The target is zebrafish (Danio rerio) EEF1A lysine methyltransferase 1: MSQFWYSEETASRLAEELLQQAGEHGRIACLSAPSVYQKLKQLESVRSDGVSAVLLEFDRRFAAYGDEFVFYDYNNPLCLPEDLLPQSFDIVIADPPYLSEECLSKVTLTVKHLTKGKILLCTGAIMEEHAGKLLDLKMCSFLPRHNHNLANEFRCYVNYESRLLS

The starting design is a 70-residue minibinder: SEEEERREARRQIRELLAEYVREYPDNPAAKKALALAQAGKYDELIAYAKQGKDDDEYHIGRIVSYILFV

Computed backbone of the complex, before any changes:
């Protein structure tokens, strides 16, 4: 698990971005990004903005979060509970588990189903062309960091104007 | 150079897989992945990661992707 964790600074920056974009009483979907979801839960204890988050994740150990956890397999991208209504999330953050066009294409189906419009994609720099073609995303200047230096550099990609990530 | 970057990525994946096996010693996918990396079978390791379809293989595939996929 530790190999997939964003650094504390990165998790905090991404969580604050999501809270800002979701707004009061907003809904956030965290797709394959458990460290960001956990930061949002930590911040929930000291905030009163009514923001809620759902974690969509393959690793069933996260079912410990109860009703906010949804088992998710990108190979079945639209196999989702009926109560995850289309276009019901103010923003979706996605961290696709594999740096490939195949994985991103399938994750794209899930992201487009869930979001009202805003997308924050965190993935390899090598995926920039695909992120633009599939989701009309632009690379941010903010450089996400993990607890280990990964050989593949990561970037953030958004389809909206971001102050915190630019 | 590309060769130096590839050599460093291969060193890194061996280190990270060994760390993962220590954290999850009963995960057979982790042991298999580490054995492939230790034997220098990186093309097989990449192929194995691309097959990742179950709970045991998921995190291994994610680690291998973040280090070795180009």
């Amino acid at each position: 698990m530790s190999q997939f964790w964003y650094s504390e600074e990165t998790a905090s920056r991404l969580a604050e971005e999501l809270l800002q974009q979701a707004g009061e009483h907003g809904r956030i979907a965290c797709l394959s990004a458990p460290s960001v979801y956990q930061k949002l839960k930590q911040l929930e204890s000291v905030r009163s903005d009514g923001v809620s988050a759902v974690l969509l994740e393959f690793d069933r150990r996260f079912a410990a979060y109860g009703d906010e956890f949804v088992f998710y397999d990108y190979n079945n991208p639209l196999c989702l509970p009926e109560d995850l209504l289309p276009q019901s999330f103010d923003i979706v953050i996605a961290d696709p588990p594999y740096l490939s066009e195949e994985c991103l294409s399938k994750v794209t189906l899930t992201v487009k189903h869930l979001t009202k419009g805003k997308i924050l994609l965190c993935t390899g720099a090598i995926m920039e062309e695909h992120a633009g073609k599939l989701l009309d995303l632009k690379m941010c200047s903010f450089l996400p960091r993990h607890n280990h230096n990964l050989a593949n550099e990561f970037r953030c990609y958004v389809n909206y104007e971001s102050r915190l990530l630019s | 150079s590309e060769e130096e970057e590839r050599r460093e990525a291969r060193r890194q994946i061996r280190e990270l897989l060994a760390e993962y096996v220590r954290e999850y010693p009963d995960n057979p996918a982790a042991k298999k992945a580490l054995a492939l990396a230790q034997a220098g079978k990186y093309d097989e390791l990449i192929a194995y990661a691309k097959q990742g379809k179950d709970d045991d293989e998921y995190h291994i595939g994610r680690i291998v992707s973040y280090i070795l996929f180009v």

The site consists mostly of target loops: the N-terminus with Phe4, the stretches from Glu57 to Arg61 and from Asp95 to Leu99, and the region from His148 to Phe154. The binder meets it chiefly through helix 4, with support from helix 1. All structures are predicted, and every outcome comes from comparing computed interfaces, not from measurement. Each round mutates the incumbent, the best design so far, and mutated positions always belong to the binder.

Round 1 puts asparagine in place of Tyr24, proline in place of Gly52 and asparagine in place of His59. Tyr24 hydrogen-bonds to target Met1, Gly52 has no steady partner, and His59 contacts target Met1 and Asp59. Predicted binding is essentially unchanged. Asn59 preserves a hydrogen bond to target Asp59 while the Met1 contacts disappear, suggesting that they are dispensable.

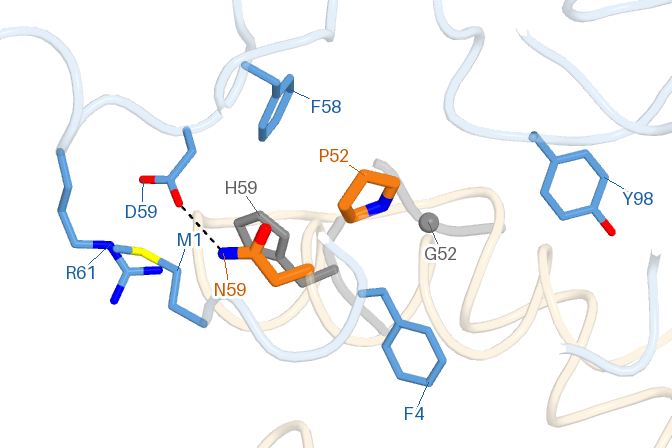
Asparagine in place of His59 and proline in place of Gly52 near target Phe58 and Asp59, with old side chains gray, new ones orange and target residues blue. Here and below, any dashes link polar atoms that lie close in one sampled model; the description keeps to bonds found in a majority of the models.

Round 2 tests histidine in place of Asp54, a loop residue that grazes target Phe58. The variant comes out behind in the prediction. Histidine is equally peripheral, so local contacts offer no explanation, although binder Ser65 and Phe69 lose contacts farther away.

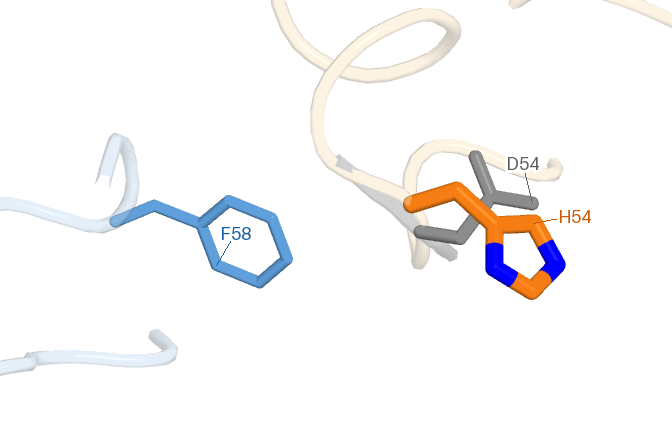
Histidine in place of Asp54, beside target Phe58.

Round 3 combines phenylalanine in place of Lys53 with isoleucine in place of Val70, residues that only brush target Phe58 and Ile126, respectively. The modelled interface deteriorates. Phe53 settles against target Tyr74 and Tyr98, but binder Phe69 leaves target Leu99, so the added aromatic packing may carry a cost elsewhere.

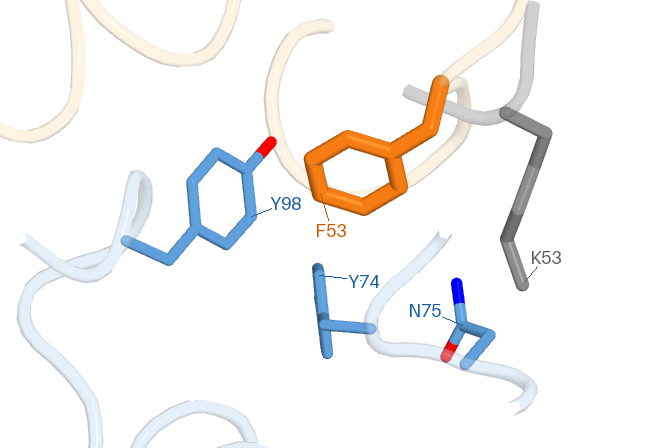
Phenylalanine in place of Lys53, with target Tyr74 and Tyr98.

Round 4 introduces valine in place of Ile67, which rests on target Leu150 and Ala151 from helix 4. This design slightly outperforms the start in silico and becomes the incumbent. Valine touches the same residues more lightly, and a smaller hydrophobic group may fit more easily against this loop.

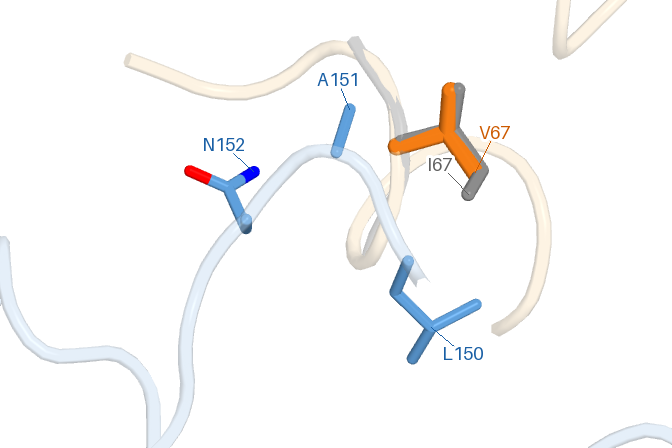
Valine in place of Ile67, with target Leu150, Ala151 and Asn152.

Round 5 places glutamate in place of Tyr20 and alanine in place of Asp55. Tyr20, in helix 1, skims target Met1 and Gln3, while Asp55, in helix 4, lies near the like-charged target Asp59. The prediction is about level. Glu20 hydrogen-bonds to target Gln3 and Ala55 lies against target Asp59, but binder His59 loses its hold on that aspartate, perhaps offsetting the relief of repulsion.

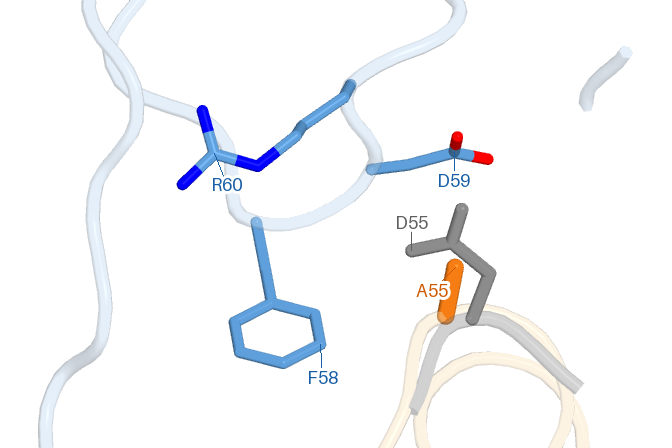
Alanine in place of Asp55, with target Phe58, Asp59 and Arg60.

Round 6 brings aspartate in place of Tyr58, glutamine in place of Ser65 and leucine in place of Phe69. Tyr58 packs against target Phe58 and Pro97, and the other two contact target Tyr98, Leu99 and Asn152. Predicted binding is greatly reduced. The binder cannot be placed reliably, leaving its new contacts unknown. Exchanging an aromatic ring for a charge on a hydrophobic patch is one plausible cause.

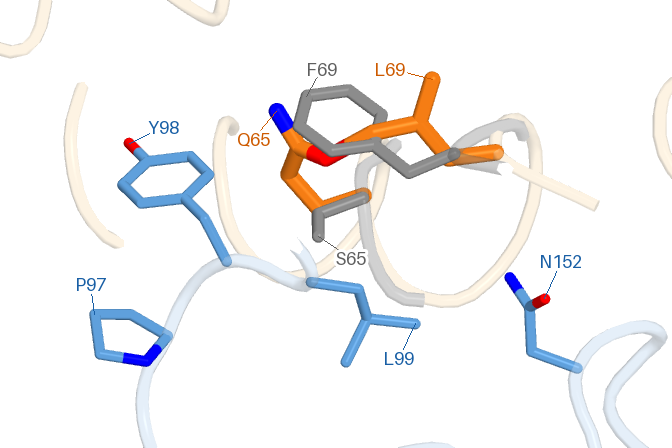
Glutamine in place of Ser65 and leucine in place of Phe69, with target Tyr98, Leu99 and Asn152.

Round 7 has asparagine in place of Tyr24, proline in place of Lys53 and asparagine in place of Ser65. The first two lightly touch target Met1 and Phe58, respectively, whereas Ser65 sits against target Tyr98 and hydrogen-bonds to the neighbouring Leu99 backbone. The variant comes out far behind in the prediction. Asn65 retains the serine's contacts and Pro53 meets target Phe58 and Tyr74, so these contacts do not explain the drop.

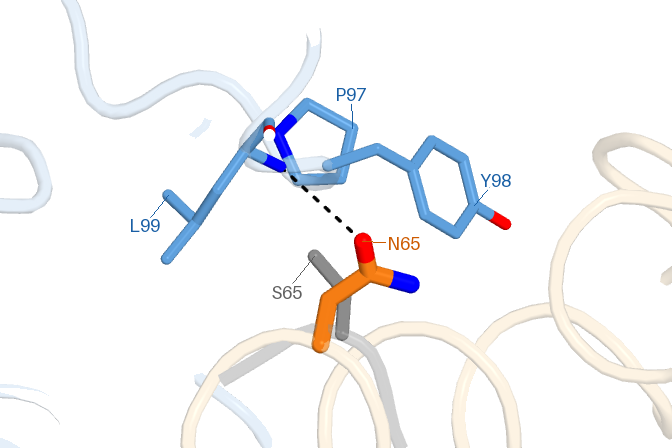
Asparagine in place of Ser65, with target Pro97, Tyr98 and Leu99.

Round 8 uses asparagine in place of Leu16, valine in place of His59 and asparagine in place of Arg62. Leu16 covers target Phe4 and His148, His59 hydrogen-bonds to target Asp59 and Arg61, and Arg62 forms a salt bridge with target Asp95. The result is expected to be a much weaker binder. Asn16 keeps only target Phe4, Val59 nearly disengages, and Asn62 bonds to the target Pro97 backbone. The lost salt bridge probably matters, though its effect is not isolated.

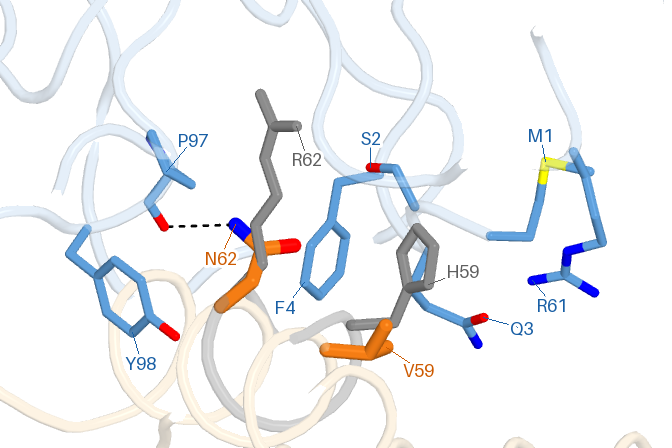
Asparagine in place of Arg62 and valine in place of His59, with target Met1, Arg61 and Pro97.

Round 9 pairs proline in place of Asp55 with asparagine in place of His59. Asp55 lies close to target Asp59, and His59 bonds to target Asp59 and Arg61. The modelled interface is about as good as before. Pro55 packs against both and Asn59 keeps the bond to the aspartate, but contacts lost by binder Tyr66 and Phe69 may cancel any gain.

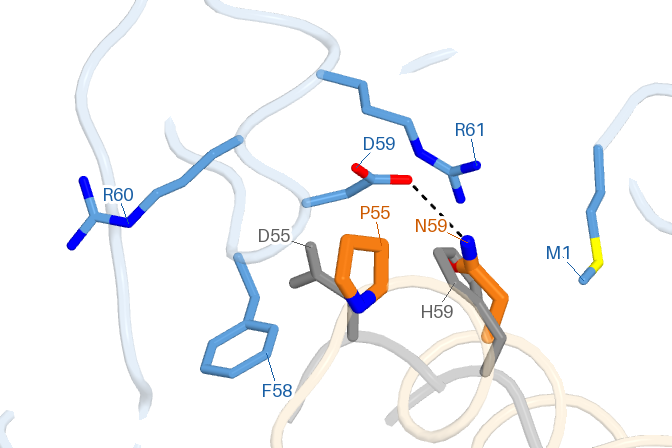
Asparagine in place of His59 and proline in place of Asp55, with target Asp59 and Arg61.

Round 10 tests glutamate in place of Arg7, which has no lasting target contact, and valine in place of Asp55, still beside target Asp59. Predicted binding is improved, and both mutations are carried forward. Glu7 stays off the interface, while Val55 packs against the target aspartate. Removing charge repulsion is a likely contributor, although it was not sufficient in the combinations of rounds 5 and 9.

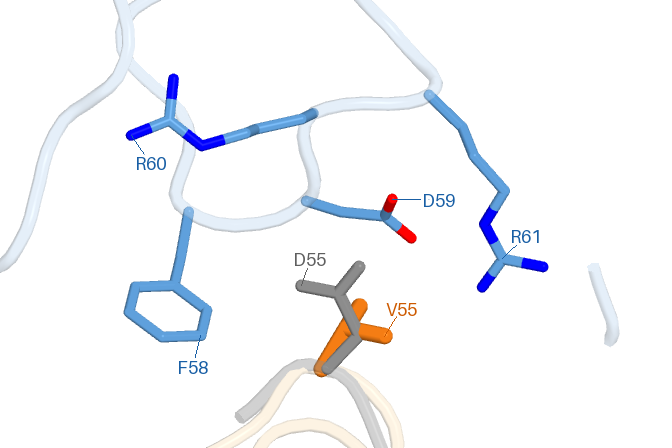
Valine in place of Asp55, with target Phe58, Asp59 and Arg61.

Round 11 examines asparagine in place of Ser65 alone, where the serine contacts target Tyr98, Leu99 and Asn152. It underperforms in silico. Asn65 keeps those partners, but binder Tyr66 loses target Leu99 and binder Gln12 loses target Leu150 and Ala151. The larger side chain may shift how the binder sits.

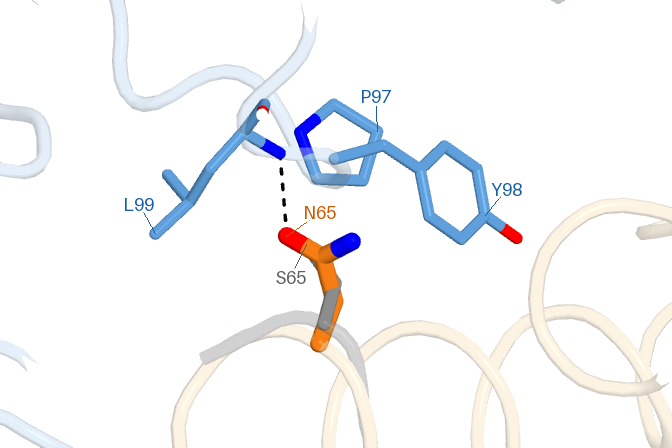
Asparagine in place of Ser65, beside target Tyr98 and Leu99.

Round 12 puts asparagine in place of Tyr24, proline in place of Val55 and glycine in place of Phe69. Tyr24 contacts target Met1, Val55 target Asp59, and Phe69 target Leu99 and Asn152. The modelled interface improves, making this the incumbent. Pro55 retains its packing while Asn24 and Gly69 touch little, and binder Arg62 gains a salt bridge to target Glu57. Shedding bulk may let helix 4 settle, but no single mutation can be credited.

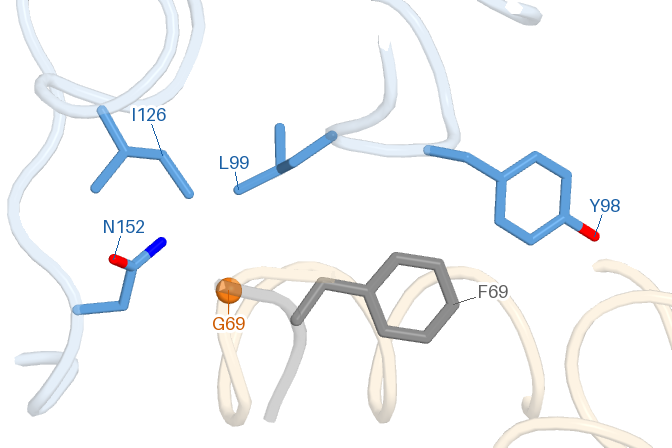
Glycine in place of Phe69, with target Leu99, Ile126 and Asn152.

Round 13 introduces leucine in place of Tyr20, phenylalanine in place of Tyr66 and asparagine in place of Val67. Tyr66 lies among target Phe4, Pro97, Leu99 and Phe154 and hydrogen-bonds to target Asp95 and Pro96, while the others make only glancing contact. The design is expected to be a weaker binder. Leu20 meets target Gln3 and Asn67 target Leu150, but Phe66 lacks the tyrosine's hydrogen bonds and binder Gln12 detaches from the target's Leu150 loop. Either loss could contribute.

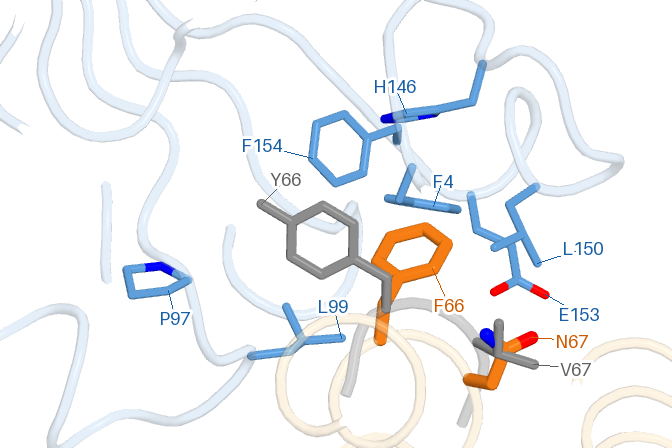
Phenylalanine in place of Tyr66 and asparagine in place of Val67, with target Phe4, Leu150 and Phe154.

Round 14 has glutamate in place of Tyr20, glutamine in place of His59 and asparagine in place of Ser65. Tyr20 grazes target Met1, His59 bonds to target Asp59, and Ser65 contacts target Tyr98 and Leu99. Predicted binding hardly changes. Gln59 keeps its hydrogen bond, Asn65 loses the one to target Leu99, and Glu20 gains one to target Gln3, possibly masking the cost seen in round 11.

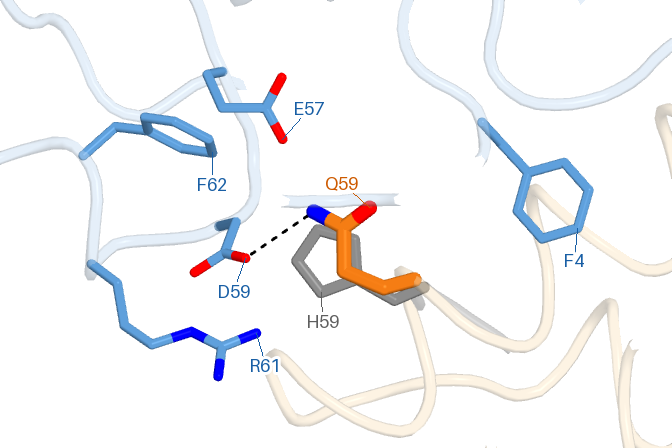
Glutamine in place of His59, with target Glu57, Asp59 and Arg61.

Round 15 combines glutamate in place of Tyr20, asparagine in place of His59 and alanine in place of Val67. The first two start from the same contacts as before, and Val67 brushes target Leu150 and Asn152. The variant roughly matches the incumbent in silico. Glu20 bonds to target Ser2, Asn59 holds target Asp59, and Ala67 stays peripheral, suggesting tolerance for other polar residues at 59 and small ones at 67.

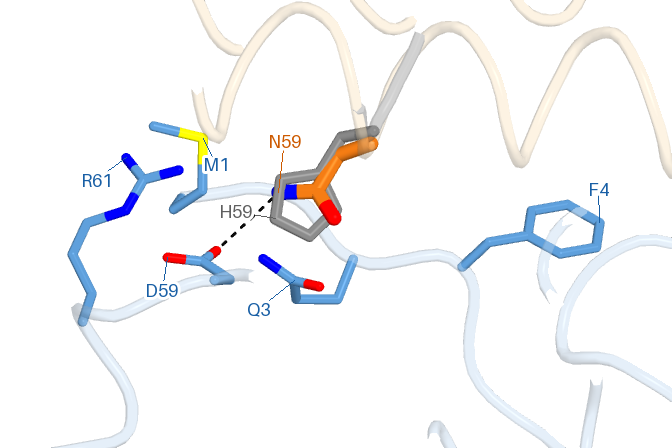
Asparagine in place of His59, with target Gln3, Asp59 and Arg61.

Round 16 tries glutamate in place of Tyr20, proline in place of Gly52 and methionine in place of Ile63. Tyr20 skims target Met1, Gly52 skims target Phe58 and Tyr98, and Ile63 rests on target Phe4. The design comes out ahead in the prediction and becomes the incumbent. Pro52 now packs against target Phe58, Met63 keeps target Phe4, and Glu20 just reaches target Ser2. A stiffer loop or the flexible methionine may help, though Pro52 brought no net gain in round 1.

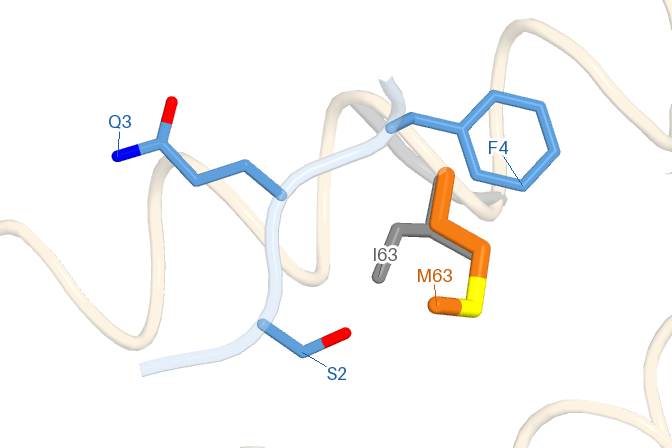
Methionine in place of Ile63, with target Ser2, Gln3 and Phe4.

Round 17 brings leucine in place of Met63, phenylalanine in place of Ser65 and valine in place of Gly69. Met63 contacts target Phe4, Ser65 target Tyr98 and Leu99, and Gly69 very little. The modelled interface deteriorates sharply. Leu63 moves to target Gln3, Phe65 loses the backbone hydrogen bond to target Leu99, and Val69 remains marginal. Bulk at position 65 may displace the helix, although the other mutations could share the blame.

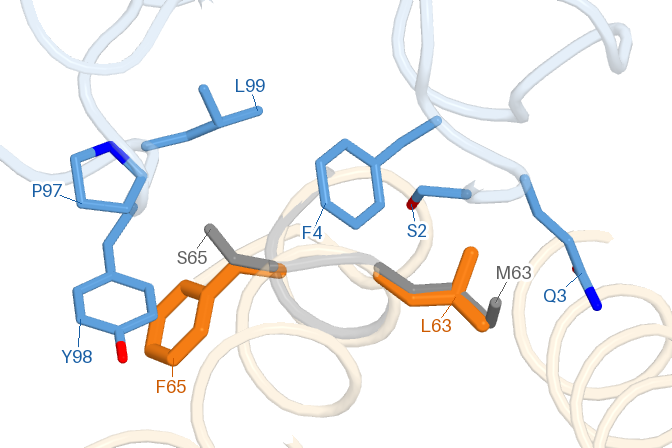
Phenylalanine in place of Ser65 and leucine in place of Met63, with target Gln3, Phe4 and Tyr98.

Round 18 tests aspartate in place of Glu20, which grazes target Ser2, and isoleucine in place of Tyr66, which bonds to target Asp95 and Pro96 amid hydrophobic packing. Predicted binding is about the same, so the incumbent stays. Asp20 hydrogen-bonds to target Ser2, and Ile66 packs against target Phe4 and Phe154. Hydrophobic contact, with gains near the target's N-terminus, can apparently make up for the tyrosine's polar bonds.

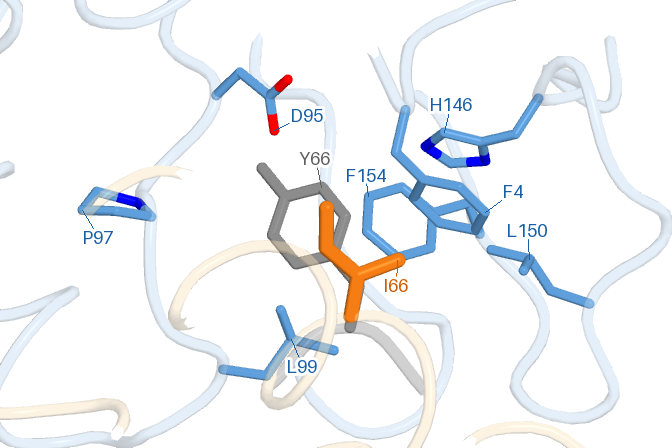
Isoleucine in place of Tyr66, with target Phe4, Asp95 and Phe154.

The best design overall is that of round 16, which carries Glu7, Glu20, Asn24, Pro52, Pro55, Met63, Val67 and Gly69 and is expected to be a far stronger binder than the start: SEEEEREEARRQIRELLAEEVRENPDNPAAKKALALAQAGKYDELIAYAKQPKDPDEYHIGRMVSYVLGV

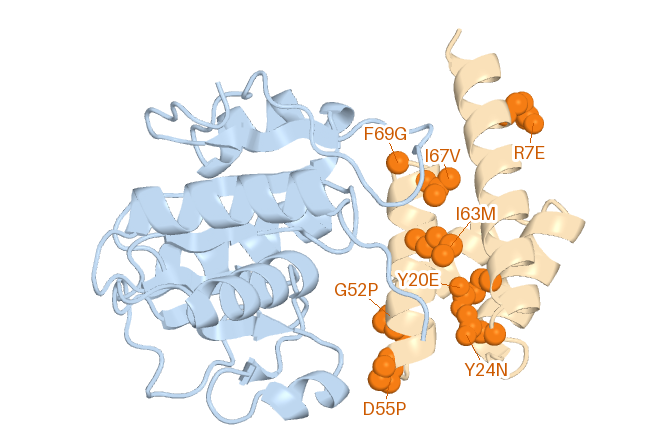
The final complex, with the target pale blue, the binder pale orange and side chains that differ from the start as orange spheres.

The predictions favor an interface carried by binder helix 4. It presents an aromatic ring at 58 to target Phe58 and Pro97, arginine at 62 to target Glu57 and Asp95, and methionine or isoleucine at 63 to target Phe4. Position 59 suits a hydrogen-bonding partner for target Asp59, whether histidine, asparagine or glutamine. Position 65 does best with a small serine against target Tyr98 and Leu99, and 66 with tyrosine or, in one combination, isoleucine against target Phe154. From helix 1, Gln12 and Leu16 hold the target loop around Leu150.

At the edges, the favored designs have an uncharged residue at 55, proline at 52 and small residues at 67 and 69, although most of this evidence comes from combined mutations. The predictions argue against enlarging Ser65, against combinations that remove Tyr58 or Arg62, and against assuming that extra peripheral packing improves a design.